The target is a TusA family sulfurtransferase from Thiomicrospira.

Target sequence: MFEVDLRGLVCPMPLIRLKKVLVEQRDVAEFKLLLSDRGALKDVPAFCHQAGLDAEVSKDEETLIIWVKRRQNTIEQDKI

Starting nanobody, numbered sequentially along the chain: QVQLQESGGGLVQAGGSLRLSCAASGRTGGLLLVGWFRQAPGKEREFVATVLWFSGSPVYADFVKGRFTLSRDNAKNMVYLQMNSLKPEDTAVYYCGAGLDLEGWDEVEAVDYWGQGTQVTVSS

Here is the predicted structure of the unmutated complex.
């Protein structure tokens, strides 16, 4: 599990950082994203769907959280 | 690999409206951004607006915010720029640009594919 703090960032910066982290941390299967821009609730799951990743939205009091998980059968395949 | 075709340009009086369209074709599956830039006579091409292809969320340059609205029809691979309250200084060739990377979303140098442009002329 790898935590990514994206609070304070607005579109498109949360996705720019997420994409960079996904490339840099290829052996990490799960990411916890901390967010403050509610626009990311639409953008991150949509990006994950296209990229073959699972996204789960949650909330911890005042912090928006999205869990991003690599699919087991796509560890070496990032897309179709 | 990706072709972009703009349409909807023309001559309009100040205060008027135009709707630009950009049709994307070819291998569009890798696109992350599709948007608009413009180039006025004697000036450099500048960012106007772009949409995140996968979500439809728009990003606007400050100078056009509130007057222009960007939308996407993903099923038709179309992006539309609704331009309202047009001013003579909006006169330019408008280019559709598409990007494979989110970095540099507002930079001409980061655009991977360009259309041929459509002329917008706003008369006083």
């Amino acid at each position: 599990m790898f935590e990514v703090d994206l609070r304070g960032l607005v579109c498109p910066m949360p996705l720019i950082r997420l994409k960079k982290v996904l490339v840099e941390q290829r052996d990490v299967a799960e990411f916890k994203l901390l967010l403050s821009d509610r626009g990311a609730l639409k953008d991150v799951p949509a990006f994950c769907h296209q990229a073959g990743l699972d996204a789960e939205v949650s909330k911890d009091e005042e912090t928006l959280i999205i869990w991003v998980k690599r699919r087991q059968n796509t560890i070496e395949q990032d897309k179709i | 690999q990706v072709q972009l075709q703009e349409s909807g340009g023309g001559l309009v009086q100040a205060g008027g409206s135009l709707r630009l369209s950009c049709a994307a074709s070819g291998r569009t599956g890798g696109l992350l951004l599709v948007g608009w830039f413009r180039q006025a006579p004697g000036k450099e091409r500048e960012f106007v607006a772009t949409v995140l292809w996968f979500s439809g969320s728009p990003v606007y340059a400050d100078f056009v915010k509130g007057r222009f609205t960007l939308s996407r029809d993903n099923a038709k691979n179309m992006v539309y720029l609704q331009m309202n309250s047009l001013k003579p200084e909006d006169t330019a060739v408008y280019y559709c640009g598409a990007g494979l990377d989110l970095e540099g979303w507002d930079e001409v140098e980061a655009v991977d594919y360009w259309g041929q442009g459509t002329q917008v002329t706003v008369s006083s």

All structures here are computer models, and every binding outcome is a prediction drawn from them, not a measurement.

The first mutant carries Leu102Ile in the nanobody's CDR3, and it ranks level with the starting design. Leucine lies against Leu15 and Ile16 on a target helix, and isoleucine meets the same residues. This nonpolar patch seems to accept either branching pattern. The starting design remains the reference.

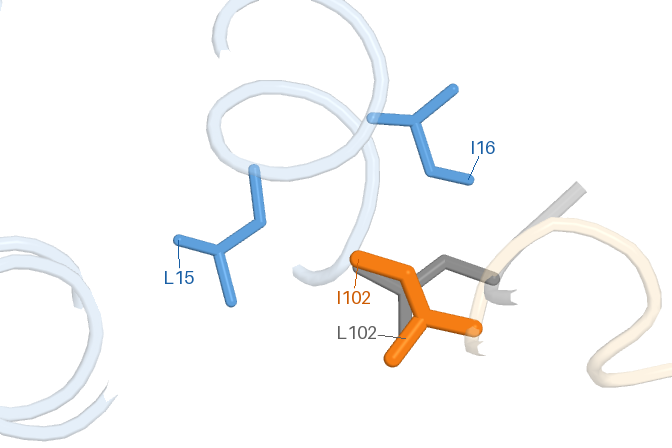
Leu102Ile beside target Leu15 and Ile16, with the old side chain in gray, the new one in orange and target residues in blue. Throughout, dashed lines are the polar contacts of just the one model drawn; only those that persist from model to model count as bonds in the text.

Leu102Phe leaves predicted affinity essentially unchanged. The ring keeps leucine's contacts with target Leu15 and Ile16 and also reaches Lys19 and Phe47. There is evidently room for a larger group, but touching more of the target brings no advantage in itself, and the edit is not kept.

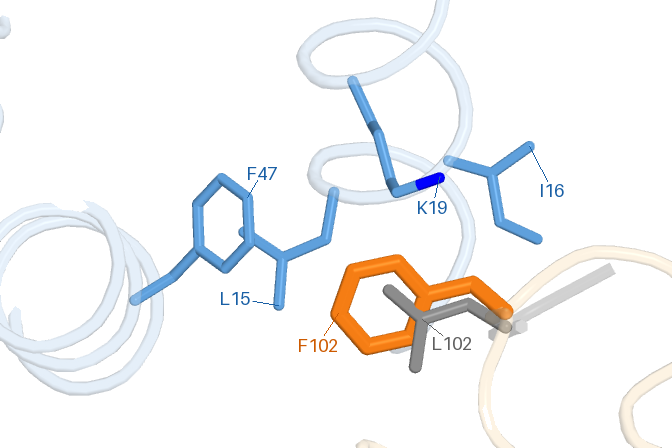
Leu102Phe with target Leu15, Ile16, Lys19 and Phe47.

With Leu102Met, predicted affinity decreases sharply. The model finds no reliable placement for the nanobody, so there are no new contacts to compare with leucine's. Methionine is nonpolar and similar in size, and although its flexibility may carry a cost, nothing in the contacts explains so large a loss.

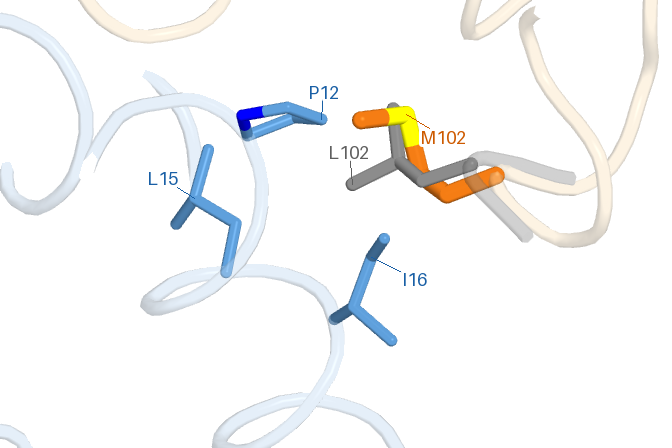
Leu102Met laid onto the reference pose, near target Pro12, Leu15 and Ile16.

Ser55Tyr, in CDR2, is predicted to be severely damaging. The serine nestles against target Lys42 and Asp43, making a backbone hydrogen bond to the lysine and a hydrogen bond to the aspartate. With tyrosine, the complex has no dependable geometry. Tyrosine also has a hydroxyl, but at the far end of a ring that probably cannot fit this close approach.

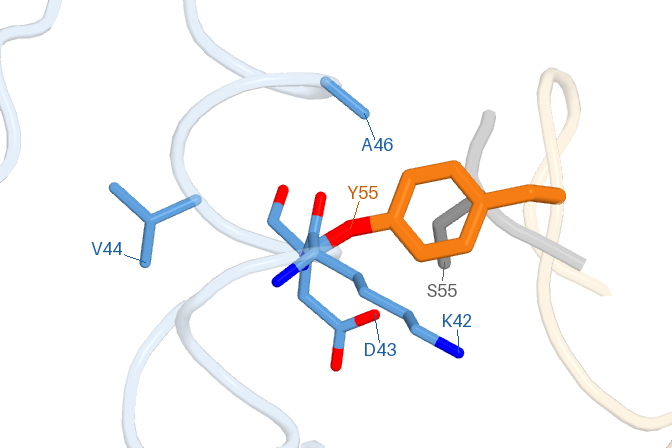
Ser55Tyr with target Lys42, Asp43, Val44 and Ala46.

The Ser55Trp mutant ranks far below the reference, and its docking is likewise uncertain. An indole is bulkier still and cannot mimic serine's short reach to target Asp43. The two aromatic edits suggest that CDR2 lies too near the helix here to admit a large side chain.

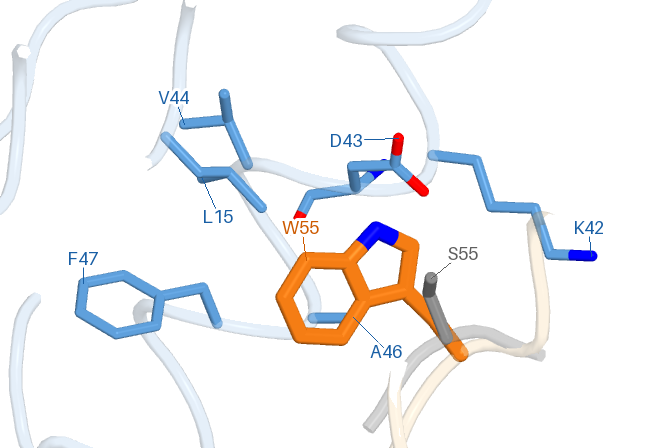
Ser55Trp laid onto the reference pose, with target residues including Lys42, Asp43 and Ala46.

Val59Ala, also in CDR2, increases predicted affinity. Valine touches Pro12 in a target loop, whereas alanine touches the neighboring Cys11. Elsewhere, nanobody Leu52 gains contact with target Leu15, and nanobody Ser57 with target Cys11. Removing two methyl groups appears to let CDR2 settle more snugly against the target. This mutant becomes the reference.

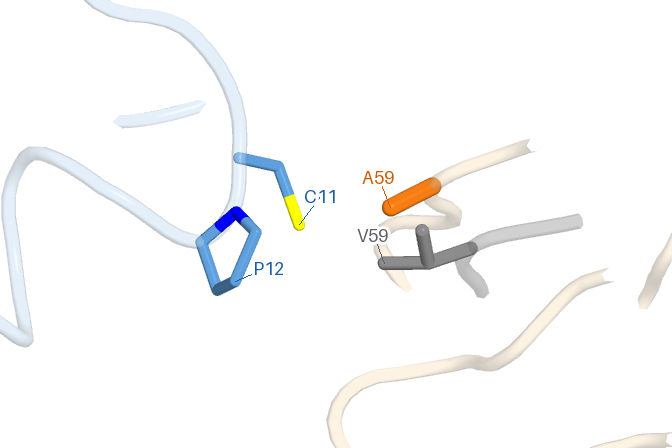
Val59Ala beside target Cys11 and Pro12.

Leu52Tyr makes the nanobody much less likely to bind, by the model. This CDR2 leucine sits among target Cys11, Leu15 and Asp43, linking the loop and both helices. The tyrosine mutant cannot be placed with confidence, plausibly because a long, rigid ring with a polar tip crowds a space that leucine already fills.

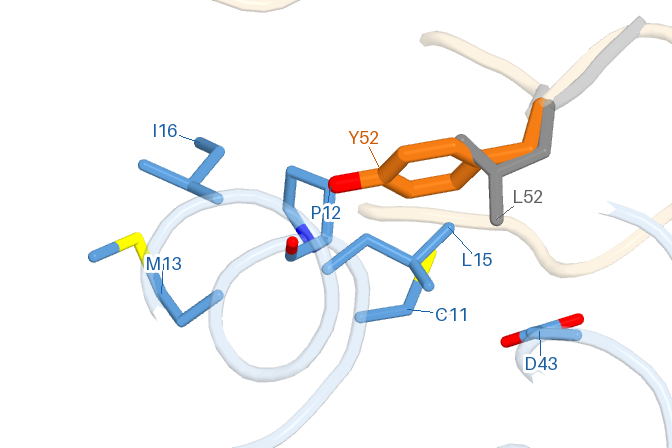
Leu52Tyr laid onto the reference pose, with target residues including Cys11, Leu15 and Asp43.

Leu102Met, now made alongside Ala59, ranks lower than the reference. The nanobody adopts a different pose, in which methionine meets target Leu41 instead of the Leu15 and Ile16 that leucine covers. In this background the edit does not preserve the binding mode, for reasons the contacts do not reveal.

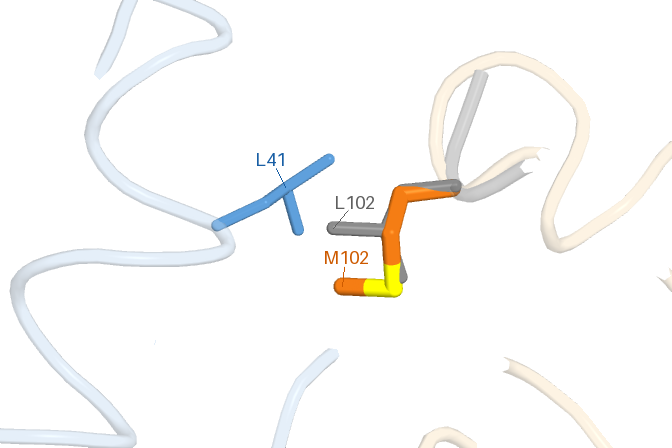
Leu102Met near target Leu41, with the reference nanobody laid onto the mutant's pose.

Together, Phe54Val and Ser55Glu in CDR2 and Trp105Phe in CDR3 cause a steep decrease in predicted affinity, and no credible complex emerges. In the reference, Phe54 spans target Leu15, Ala46, Phe47 and Gln50, Ser55 hydrogen-bonds to target Asp43, and Trp105 rests on target Pro12. The edits shrink two nonpolar side chains and put a negative charge beside an aspartate. Any of these could hurt, and their effects cannot be separated.

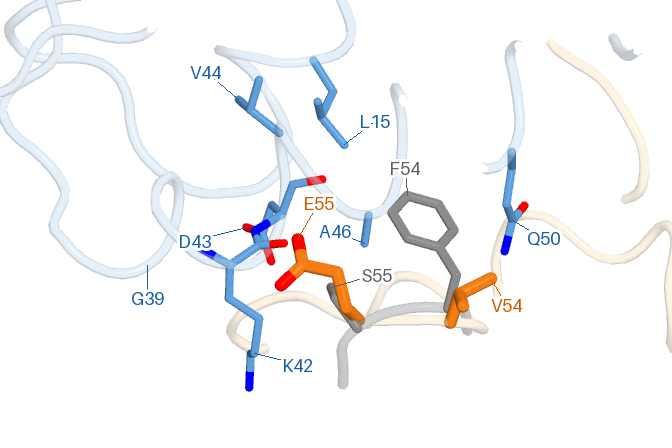
Phe54Val and Ser55Glu laid onto the reference pose, with target residues including Leu15, Lys42, Asp43, Ala46 and Gln50.

A mutant combining Leu33Ala in CDR1, Ala59Val in CDR2 and Ala110Gly in CDR3 ranks much lower, with no well-defined pose. Restoring valine gives up the favorable alanine beside target Cys11, but the starting design docks with valine, so that alone seems insufficient. Nanobody Leu33 and Ala110 make no lasting contact with the target, and changing them may disturb the support of the binding loops.

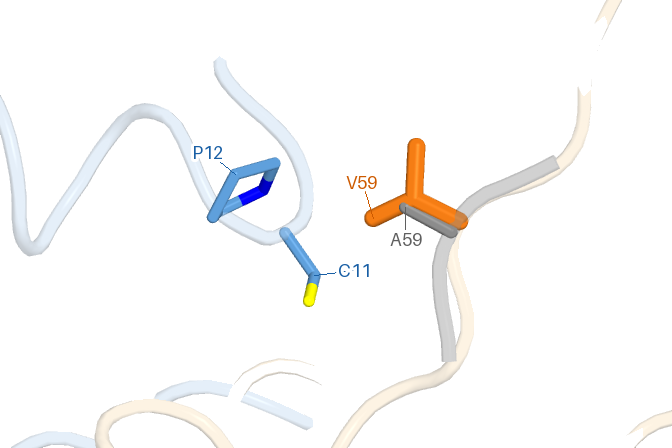
Ala59Val laid onto the reference pose, beside target Cys11 and Pro12.

Phe54Trp is predicted to be damaging. Of phenylalanine's target partners, Leu15, Ala46, Phe47 and Gln50, tryptophan retains only Gln50. The larger ring system apparently cannot seat itself against the nonpolar surface between the helices, and the reference keeps its phenylalanine.

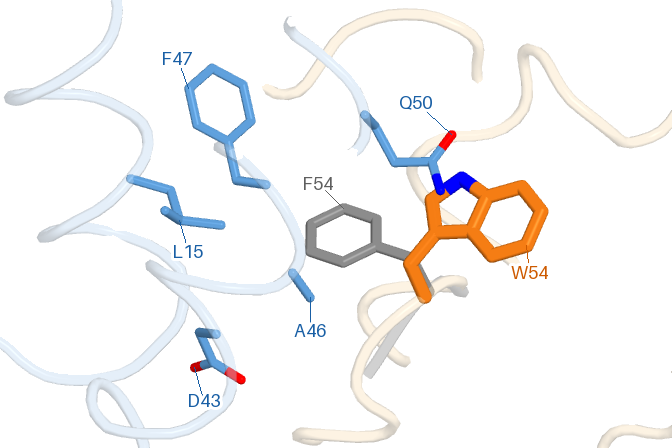
Phe54Trp with target Leu15, Asp43, Ala46, Phe47 and Gln50.

Predicted affinity drops steeply with Leu52Ala, and the model cannot settle on a complex. A lone methyl group is unlikely to span target Cys11, Leu15 and Asp43 as leucine does. Given the tyrosine result, this position appears sensitive to too little volume as well as too much.

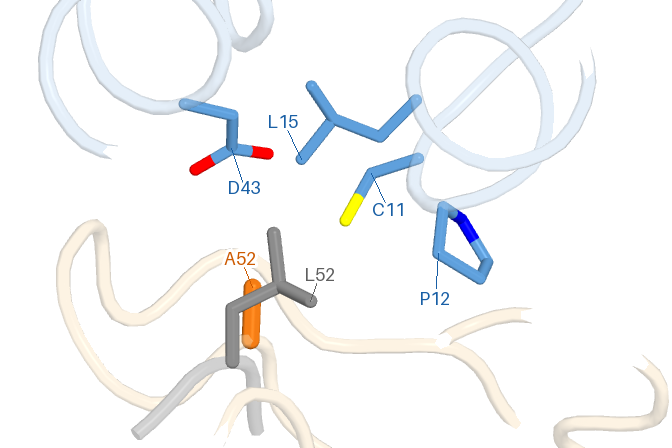
Leu52Ala with target Cys11, Pro12, Leu15 and Asp43.

Leu52Pro also ranks far lower and yields no trustworthy pose. Proline is nonpolar, but it curls back onto its own backbone instead of extending toward target Cys11 and Leu15. It also removes an amide hydrogen and restricts the chain, which may distort CDR2.

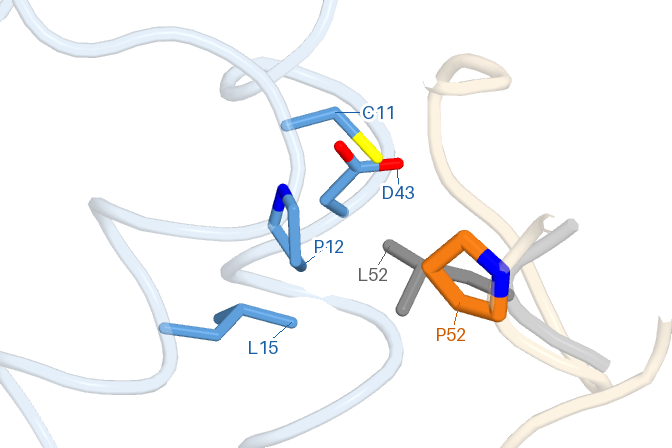
Leu52Pro laid onto the reference pose, with target Cys11, Pro12, Leu15 and Asp43.

The combination of Phe54Leu in CDR2 with Gly99Gln and Leu102Ile in CDR3 is predicted to be advantageous. Leu54 keeps target Ala46 and Gln50 but lets go of Leu15 and Phe47. Ile102 holds target Leu15 and Ile16 and adds Lys19, while Gln99, like the glycine before it, has no steady partner on the target. The backbone of nanobody Gly29 also gains a hydrogen bond to target Gln50. Leu102Ile was neutral alone in the starting design, but no edit can be singled out here, and all three pass into the new reference.

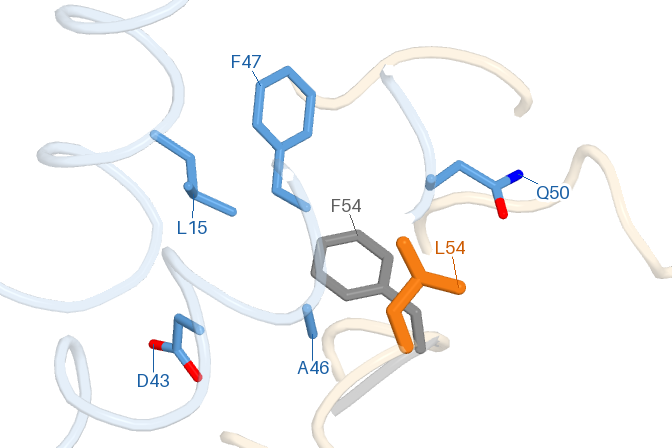
Phe54Leu with target Leu15, Asp43, Ala46, Phe47 and Gln50.

Leu32Glu, in CDR1, makes binding more likely by the model. The leucine has no consistent target contact, whereas glutamate forms a salt bridge with target Lys19, a residue that also pairs with nanobody Asp101 in the starting design. The gain probably comes from turning an unengaged nonpolar side chain into a complementary charge. The edit joins the reference.

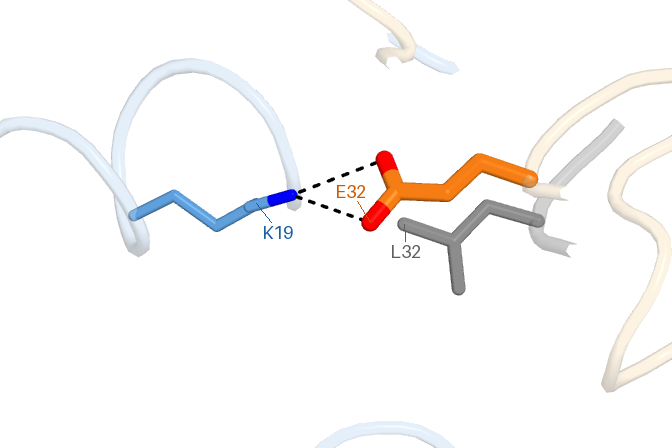
Leu32Glu beside target Lys19.

Ala110Gly, made alone, is predicted to be tolerated, with no clear gain or loss. Neither residue engages the target at this CDR3 position, and alanine stays. The result shifts suspicion for the earlier loss with Leu33Ala, Ala59Val and Ala110Gly toward Leu33Ala, although the backgrounds differ and that edit is not isolated.

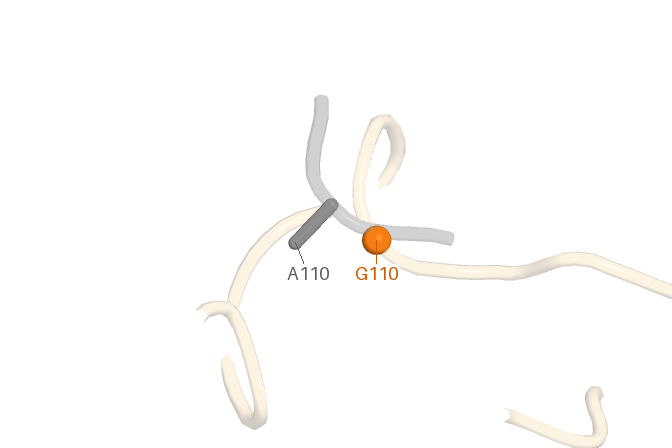
Ala110Gly, with no target residue close enough to be drawn.

The CDR3 mutant Glu109Ser ranks about the same as the reference. Neither glutamate nor serine makes a persistent target contact, and a new touch between nanobody Ile102 and target Pro12 brings no evident benefit. A negative charge seems to matter little where it has no partner. The reference is unchanged.

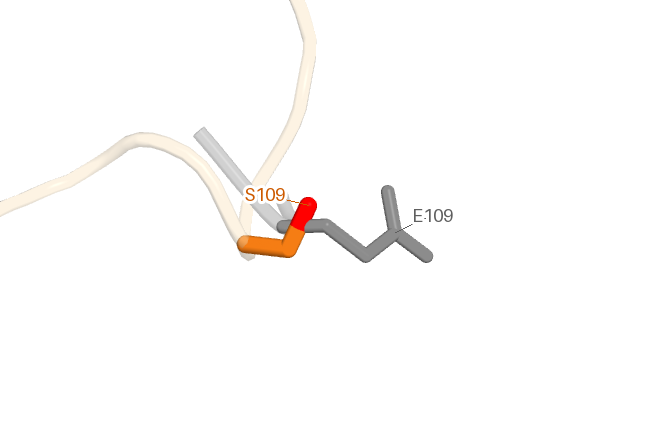
Glu109Ser, with no target residue near enough to be shown.

Gly29Asp in CDR1, with Leu52Phe and Gly56Arg in CDR2, is predicted to be highly damaging. The nanobody shifts to another pose. Phe52 meets target Leu41 and Val57 in place of leucine's Cys11, Leu15 and Asp43. Arg56 lies against target His49, whereas glycine grazes Lys42, and Asp29 loses glycine's light contact with target Gln50. A poor fit at position 52 would agree with the other edits there, but replacing either glycine could also strain or crowd a loop.

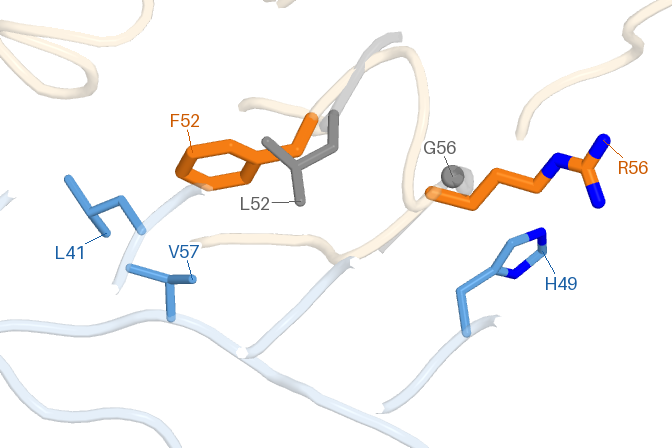
Leu52Phe and Gly56Arg near target Leu41, His49 and Val57, with the reference nanobody laid onto the mutant's pose.

Ile102Met increases predicted affinity and is carried forward. Methionine touches the same target residues as isoleucine, Leu15, Ile16 and Lys19, so the contacts alone do not explain the gain. It was unfavorable here in both earlier backgrounds, which lacked Glu32, Leu54 and Gln99. One possible reading is that a flexible chain molds well to this patch only once the surrounding residues hold the nanobody in place.

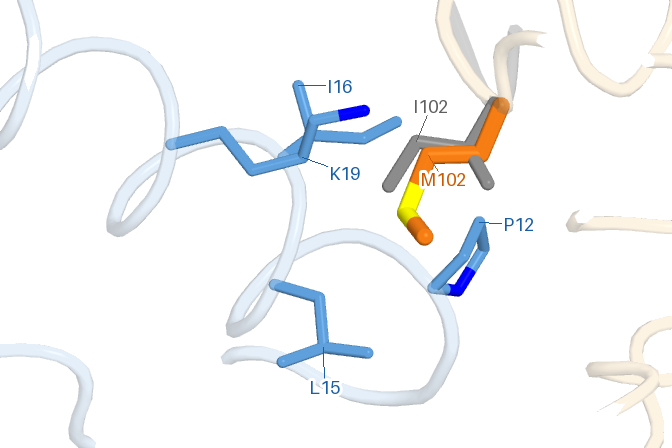
Ile102Met with target Pro12, Leu15, Ile16 and Lys19.

This mutant is the best design overall. It differs from the start by Leu32Glu, Phe54Leu, Val59Ala, Gly99Gln and Leu102Met, ranks far higher, and has a confidently modeled interface.

Final sequence: QVQLQESGGGLVQAGGSLRLSCAASGRTGGLELVGWFRQAPGKEREFVATVLWLSGSPAYADFVKGRFTLSRDNAKNMVYLQMNSLKPEDTAVYYCGAQLDMEGWDEVEAVDYWGQGTQVTVSS

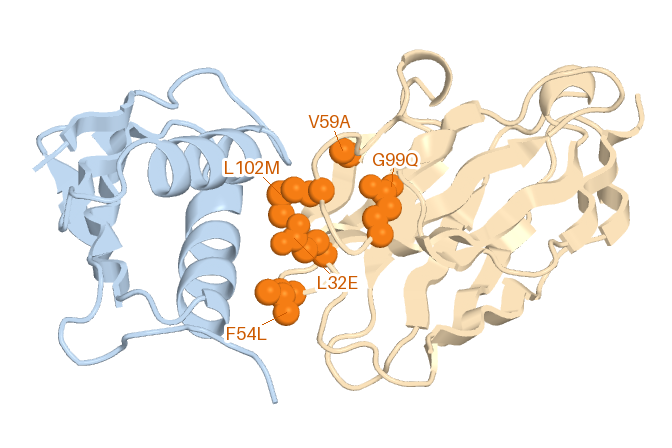
The whole final complex, with the target in pale blue, the nanobody in pale orange and side chains that differ from the start as orange spheres.

For this target, the predictions favor a closely fitted CDR2 of small and medium side chains. Position 52 calls for leucine against target Cys11, Leu15 and Asp43, as every replacement tried ranks far lower. Nanobody Ser55 and Ser57 supply short hydrogen bonds to target Asp43, and Ser55 adds a backbone bond to Lys42. Alanine is preferred to valine at position 59, beside target Cys11. At position 54, leucine or phenylalanine can cover target Ala46 and Gln50.

CDR3 supplies further nonpolar cover, with Trp105 on target Pro12 and position 102 on target Leu15, Ile16 and the side chain of Lys19. Leucine, isoleucine and phenylalanine are interchangeable at 102 in the starting design, while methionine is favored only in the final setting. The target's lysines invite acidic partners: nanobody Glu32 and Asp101 pair with Lys19, and Glu103 with Lys20, though only Glu32 is tested by an edit. Nanobody positions 109 and 110 tolerate the small residues tried.

The predictions argue against large aromatics at position 55, tryptophan at 54, and either shrinking or enlarging Leu52. They also advise against assuming that an extra contact improves a design, or that an edit behaves the same way once its neighbors have changed.